# Designing a minibinder against LptE

The target is LptE from Candidatus Pelagibacterales, a lipoprotein whose family helps assemble lipopolysaccharide in the bacterial outer membrane.

Target sequence: MKKFLLIFAFILTSCGYQPIYVNKSLNTLEFAKINIDGDREINRKIINSLSFKENEFNDTLNNLLIKSSYEIQETSKNSKGQVQSYRSIITVKLIINNNRETILNKNFLKDFSYANKDNKFELVQYQNDIKNNLINKIIEDIVLFINLQ

Starting minibinder, 90 residues: SLKEMEKIAEGMLKLFIQMAENGEDNVFPVLEAAEEEVDRANITEEDKQEMRELIQEIAEIHEELPFEEAIEIIIEKTRAMLEKVRARLQ

Folding the sequences together gives this model.
């Protein structure tokens, strides 16, 4: 009875488990063409961090399209019409296709809400810091998604 | 006061340096913030105009040149303004 339970538990732990790191190499993601649209900073940071590479001489490779957007919304105002809070939003769409069909089309979204700041330079700096943080979170989600494929 | 003018130029410079390091190429939020702070500053109309001319020059450089070249020139001009203001505070 105990021997069979130990063997059964061992079989369950080995079935279907794959470490995320072992299944993918970030340096092996090659495409025949990489097209970008939207926010240049977001697109550049994604391509660089994930080591996407273009090799137009290998026509068996898929094509990649990255579409990104960055938006700041005013989310509340006081009775004088002054903005009290903002929401920064980043969206990224990854499309992988070949000459015949779309193979993958995945959307990623991260946002963060925050209060206004009295000093305008402090607000701009804070918004830039938030943008960088959201980009990093998007990249983490993309890595997780790729490794689960 | 000239201290206010110094703080505006310093704020602009710090943000442009951060933008160069991070590859952020939209200067207009910084320019809008600078215009608002110039309008509010207790400085002479001559000094306000000098800051507005810098802001306009930065917008033109950003429009006319690729980002990597533009941001270097923008930083140089902003630093020159800051140094000029600091010399006047001596």
């Amino acid at each position: 009875m105990k021997k069979f339970l130990l063997i059964f538990a061992f079989i369950l732990t080995s079935c279907g488990y794959q470490p995320i790191y072992v299944n993918k190499s970030l340096n092996t993601l090659e495409f025949a063409k990489i097209n970008i649209d939207g926010d240049r900073e977001i697109n550049r940071k994604i391509i660089n961090s994930l080591s996407f590479k273009e090799n137009e001489f290998n026509d068996t490779l898929n094509n990649l399209l990255i579409k990104s957007s960055y938006e700041i919304q005013e989310t509340s105002k006081n009775s004088k019409g002054q903005v009290q809070s903002y929401r920064s939003i980043i969206t990224v769409k990854l499309i992988i296709n070949n000459n015949r069909e779309t193979i993958l089309n995945k959307n990623f979204l991260k946002d963060f809400s925050y209060a206004n700041k009295d000093n305008k330079f402090e607000l701009v700096q804070y918004q830039n810091d938030i943008k960088n943080n959201l980009i990093n979170k998007i990249i983490e989600d993309i890595v997780l998604f790729i490794n689960l494929q | 006061s000239l201290k206010e003018m110094e703080k505006i130029a310093e704020g602009m410079l710090k943000l442009f340096i951060q933008m160069a390091e991070n590859g952020e190429d939209n200067v207009f939020p910084v320019l809008e913030a600078a215009e608002e702070e110039v309008d509010r500053a207790n400085i002479t109309e001559e000094d306000k105009q000098e800051m507005r001319e810098l802001i306009q020059e930065i917008a033109e450089i950003h429009e006319e040149l690729p980002f990597e070249e533009a941001i270097e020139i923008i930083i140089e001009k902003t630093r020159a303004m800051l140094e000029k203001v600091r010399a006047r505070l001596q």

The site is helical, with the target's hydrophobic Phe121 and Val124 among charged and polar residues such as Arg40, Glu41, Arg44, Lys120, Gln125 and Asn128. The binder meets it with helices 1 and 2 and the loop between them.

All structures and outcomes here are computed rather than measured, with each effect judged by comparing predicted interfaces. Every round mutates the parent sequence, meaning the best binder so far.

## Round 1

Problem: What does Met12→Leu do in binder helix 1?

Solution: It is predicted to be neutral, and the parent stays. Both side chains rest against the target's Phe121, suggesting that either hydrophobic residue serves. Nearby polar contacts rearrange without net benefit.

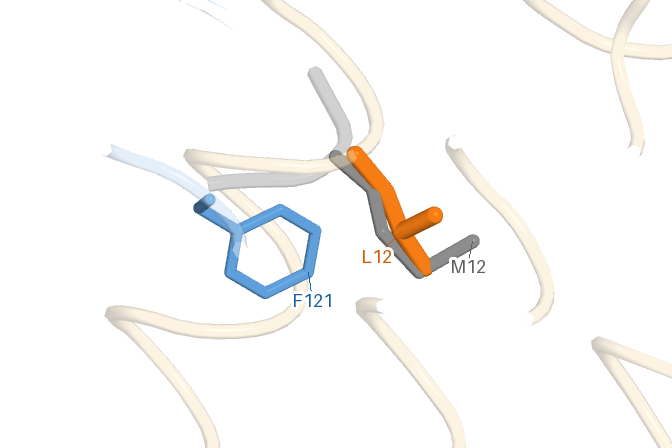
Met12→Leu beside Phe121, with the old side chain gray, the new one orange and the target residue blue. Throughout, dashed lines are the polar contacts of just the one model drawn; some don't hold up in repeat predictions, and the text doesn't count them.

## Round 2

Problem: How does Glu24→Thr fare in the binder's connecting loop?

Solution: It far outperforms the parent in silico and is carried forward. Threonine still touches the target's Glu41 and Asn128, though the hydrogen bond to Asn128 goes. Binder Gln18 gains packing against target Gln125 and a hydrogen bond to its backbone. Removing a negative charge beside Glu41 plausibly relieves repulsion.

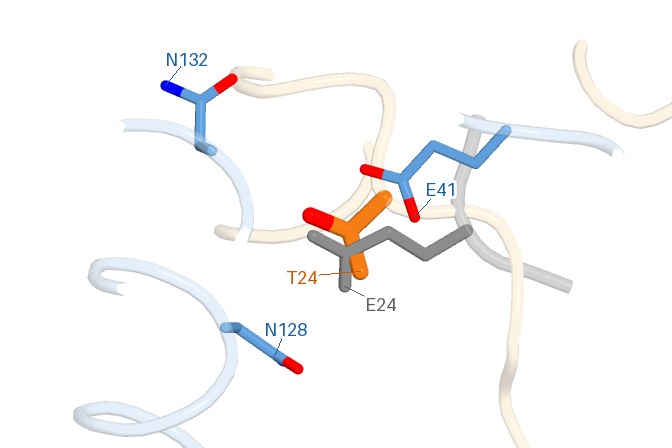
Glu24→Thr with target Glu41, Asn128 and Asn132.

## Round 3

Problem: What follows from Glu36→Met in binder helix 2?

Solution: Predicted affinity decreases, so glutamate stays. Methionine still lies against the target's Lys120 but cannot form glutamate's salt bridge, a likely cause of the decline. Binder Gln18 also loses its hold on target Gln125.

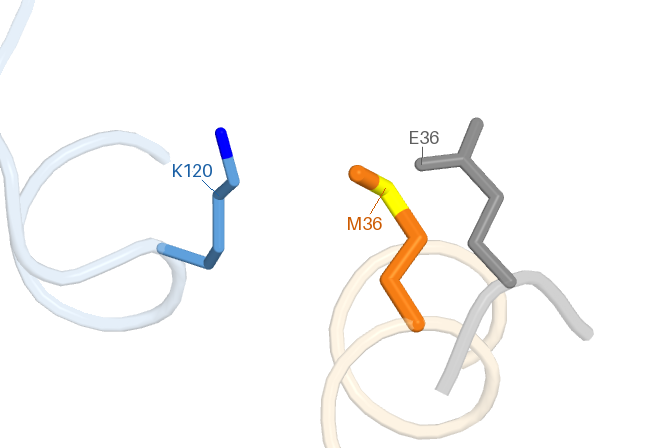
Glu36→Met with target Lys120.

## Round 4

Problem: How does binder helix 2 respond to Ala34→Lys?

Solution: The variant comes out far behind in the prediction and is dropped. Alanine sits against the target's Phe121, whereas the lysine variant cannot be placed reliably on the target. A long, charged side chain probably fits poorly beside that ring.

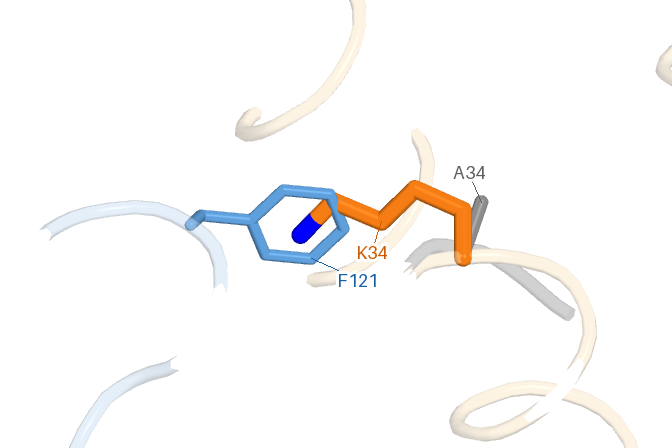
Ala34→Lys overlaid on the parent's pose, with target Phe121.

## Round 5

Problem: What is the effect of Ala33→Val in binder helix 2?

Solution: Predicted affinity increases, and valine joins the parent sequence. Like alanine, it contacts the target's Lys120 and Phe121, and its extra methyl groups may fill the space better. Binder Asn22 gains a hydrogen bond to target Asp129, although binder Ala34, Glu36 and Glu37 lose packing contacts.

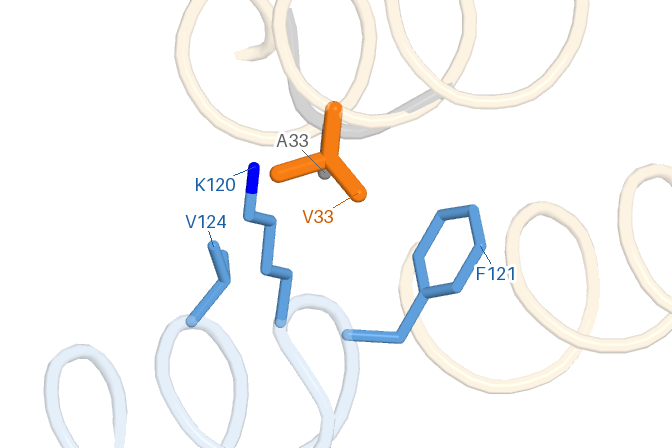
Ala33→Val with target Lys120, Phe121 and Val124.

## Round 6

Problem: What happens with Leu15→Trp in binder helix 1?

Solution: It is predicted to be strongly deleterious, and leucine stays. Leucine nestles among the target's Phe121, Val124 and Gln125. With tryptophan no dependable binding arrangement emerges, perhaps because its rings are too bulky for this spot.

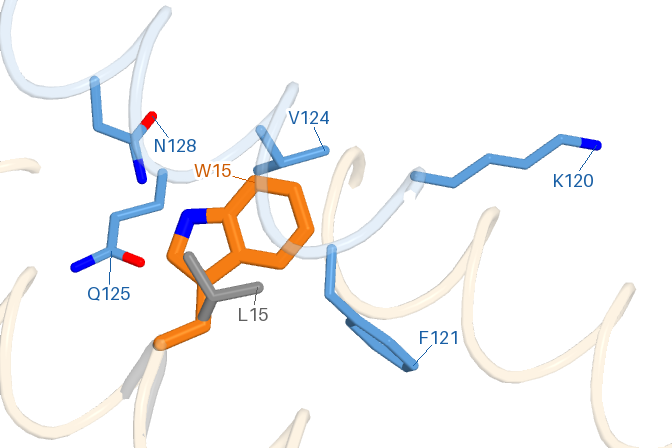
Leu15→Trp overlaid on the parent's pose, with target residues including Phe121, Val124 and Gln125.

## Round 7

Problem: How does Val33→Ile, in binder helix 2, compare with the parent?

Solution: It underperforms in silico, so valine remains. Isoleucine keeps contact with the target's Lys120 and Phe121 and also reaches Val124. Among other shifts, binder Asn22 loses its hydrogen bond to target Asp129, and binder Asp25 its salt bridge to target Arg44. The added bulk may nudge the binder away from these partners.

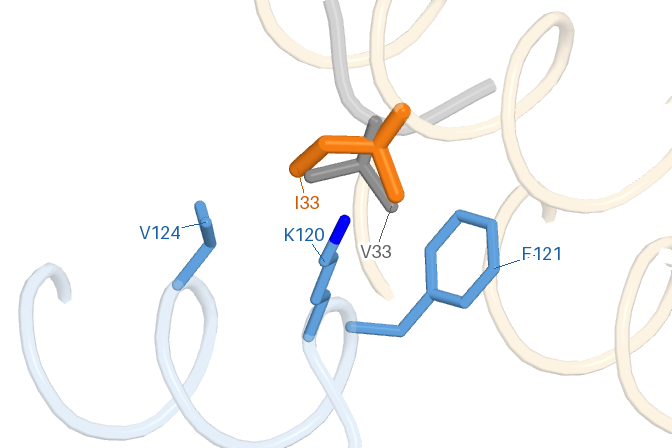
Val33→Ile with target Lys120, Phe121 and Val124.

## Round 8

Problem: What does Val30→Met do in binder helix 2?

Solution: Predicted affinity decreases sharply, and the mutation is discarded. Valine only grazes the target's Phe121 and Val124, while methionine settles against Phe121, as does binder Glu37. These added contacts do not explain the loss.

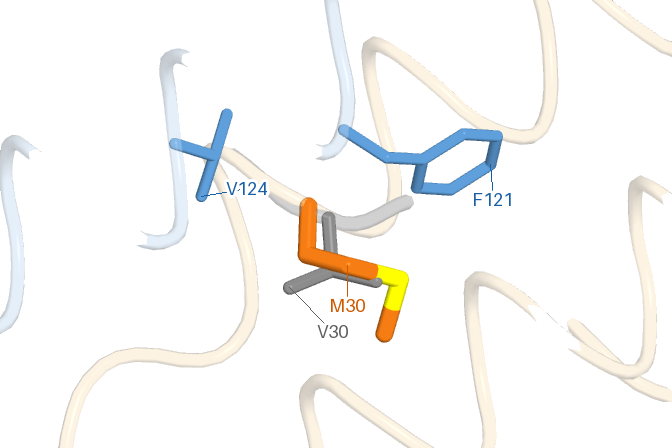
Val30→Met with target Phe121 and Val124.

## Round 9

Problem: How does Leu15→Lys fare in binder helix 1?

Solution: It falls far behind in the prediction, leaving the parent unchanged. Leucine's fit against the target's Phe121, Val124 and Gln125 gives way to an uncertain placement of the binder. Burying a charge on this largely hydrophobic patch is probably costly.

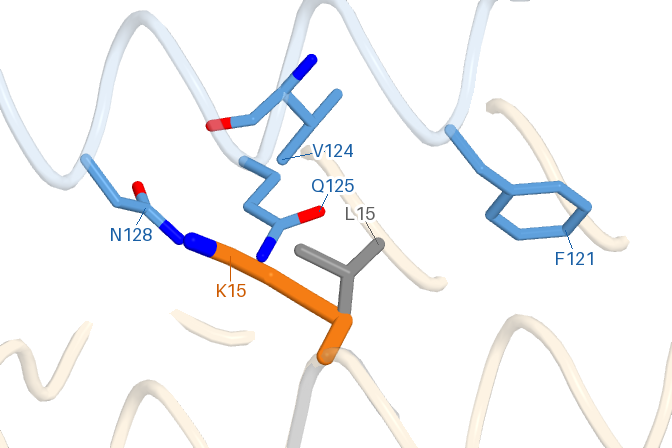
Leu15→Lys overlaid on the parent's pose, with target Phe121, Val124, Gln125 and Asn128.

## Round 10

Problem: What follows from Asp25→Ala in the binder's connecting loop?

Solution: The variant greatly underperforms in silico and is set aside. Aspartate forms salt bridges with the target's Arg40 and Arg44, plus a backbone hydrogen bond to Glu41. Alanine has no charge to offer the arginines and yields no trustworthy model of the complex, suggesting that those bridges anchor the loop.

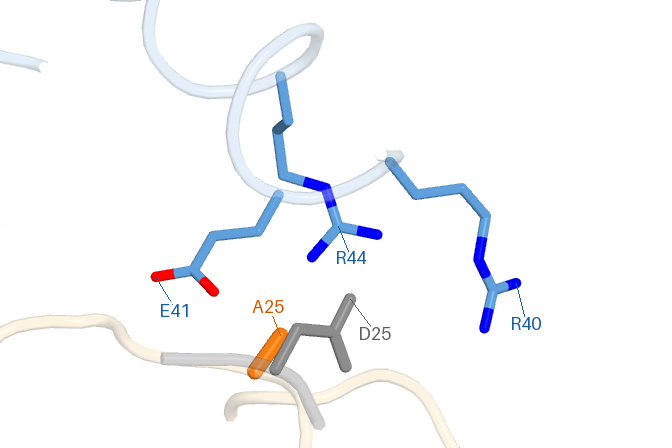
Asp25→Ala with target Arg40, Glu41 and Arg44.

## Round 11

Problem: What is the effect of Glu37→Arg in binder helix 2?

Solution: Predicted affinity is about the same, so the parent stands. Glutamate merely brushes the target's Lys120 and Phe121, while arginine leans on Phe121 and hydrogen-bonds to Asn119. Placing a positive charge near Lys120 may offset those gains.

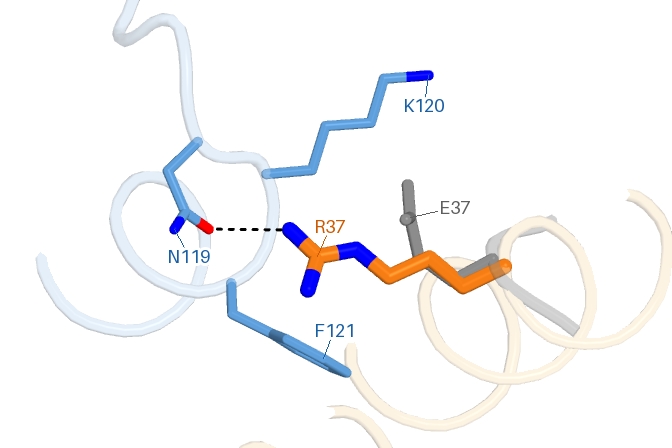
Glu37→Arg with target Asn119, Lys120 and Phe121.

## Round 12

Problem: What happens with Leu15→Arg in binder helix 1?

Solution: Predicted affinity decreases steeply, and leucine is retained. Leucine lies against the target's Phe121, Val124 and Gln125, but the arginine variant finds no convincing placement. Together with tryptophan and lysine, this suggests that the position needs both moderate size and nonpolar character.

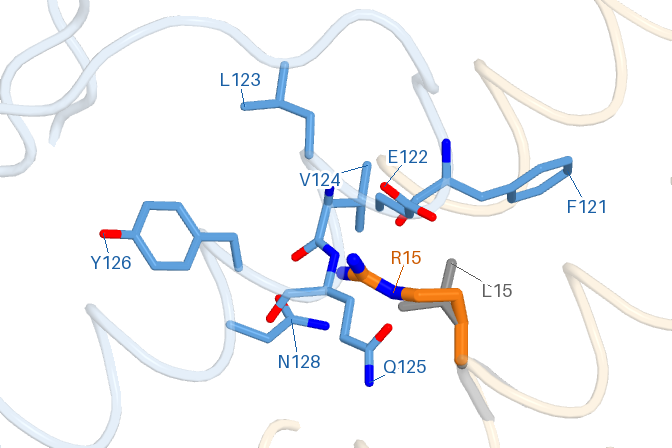
Leu15→Arg overlaid on the parent's pose, with target residues including Phe121, Val124 and Gln125.

## Round 13

Problem: How does Gly11→Asp, in binder helix 1, compare with the parent?

Solution: It comes out ahead in the prediction and is adopted. Glycine hardly reaches the target's Phe121, whereas aspartate rests against it. Binder Asn22, Asp25 and Ala34 also gain packing against target Asn132, Glu41 and Phe121, respectively. Replacing flexible glycine may steady the helix while adding contact surface, though whether the charge matters is unclear.

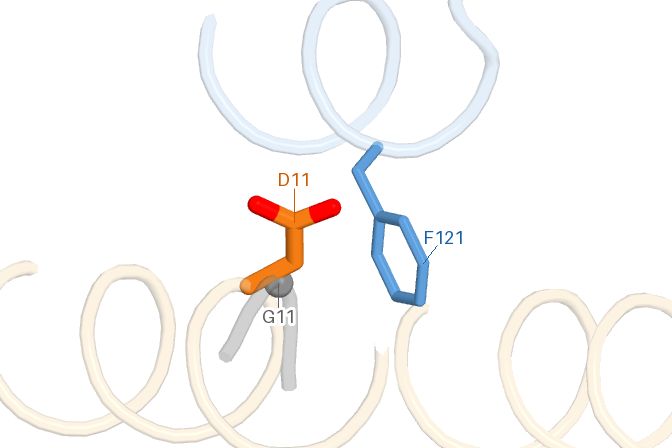
Gly11→Asp with target Phe121.

## Round 14

Problem: What does Ala34→Ile do in binder helix 2?

Solution: It is predicted to be highly deleterious, so alanine stays. Isoleucine still touches the target's Phe121, but binder Met12 loses contact with that ring, binder Pro29 with target Val124, and binder Asp25 its salt bridge to target Arg44. New polar contacts elsewhere do not compensate. Since lysine also fares poorly here, size is the likely constraint.

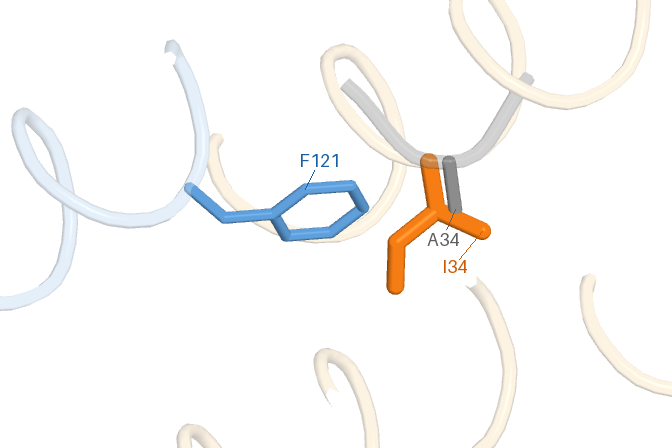
Ala34→Ile with target Phe121.

## Round 15

Problem: How does Leu15→Trp fare now that binder helix 1 carries Asp11?

Solution: It again underperforms by a wide margin in silico and is rejected. No reliable arrangement replaces leucine's packing against the target's Phe121, Val124 and Gln125, so tryptophan apparently remains too large.

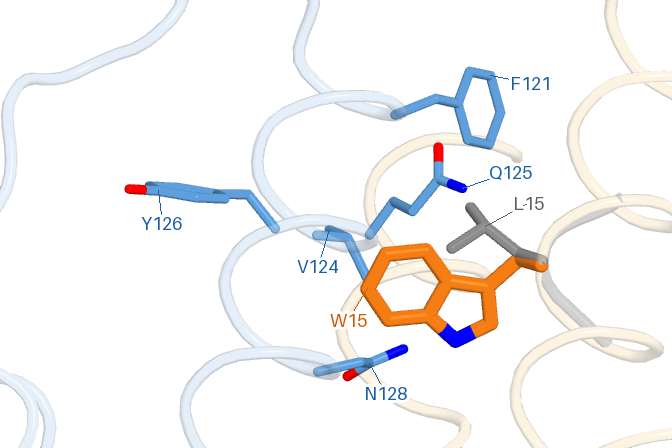
Leu15→Trp overlaid on the parent's pose, with target Phe121, Val124, Gln125, Tyr126 and Asn128.

## Round 16

Problem: What follows from Arg79→Gln in binder helix 4?

Solution: The mutation is predicted to be neutral and is not kept. Neither residue makes lasting contact with the target, which probably explains the indifference.

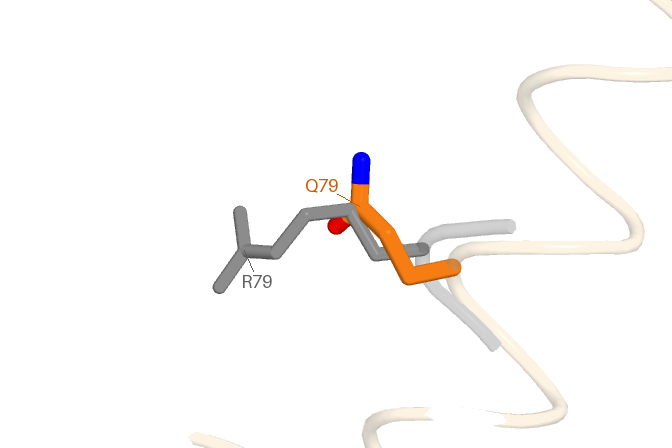
Arg79→Gln, with no target residue near enough to draw.

## What this target wants from a binder

The best design carries Gly11→Asp/Glu24→Thr/Ala33→Val. It far outperforms the start in silico, and its interface is predicted with confidence.

Final sequence: SLKEMEKIAEDMLKLFIQMAENGTDNVFPVLEVAEEEVDRANITEEDKQEMRELIQEIAEIHEELPFEEAIEIIIEKTRAMLEKVRARLQ

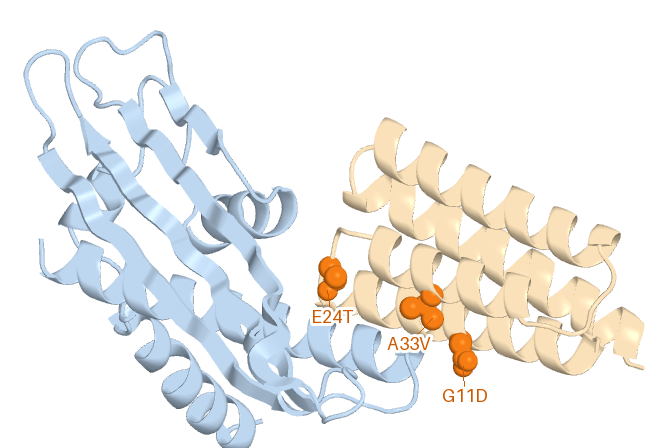
The final complex, with the target pale blue, the binder pale orange and side chains that differ from the start as orange spheres.

The predictions favor closely fitted packing around the target's Phe121 and Val124. On the binder, this means leucine at 15, methionine or leucine at 12, valine at 30 and 33, and a small alanine at 34, supported by Pro29. Aspartate is preferred to glycine at 11.

Around that core, they favor complementary charges: binder Asp25 facing target Arg40 and Arg44, binder Glu36 facing target Lys120, and an uncharged Thr24 beside target Glu41. Binder Gln18 and Asn22 add hydrogen bonds to target Asp129 and other polar residues.

They disfavor bulky or positively charged replacements for Leu15, larger residues at 34, methionine at 30, isoleucine in place of Val33, glutamate at 24, and removal of the acids at 25 or 36. Extra contacts alone do not reliably raise predicted affinity, and matching size and charge to each position appears to matter more.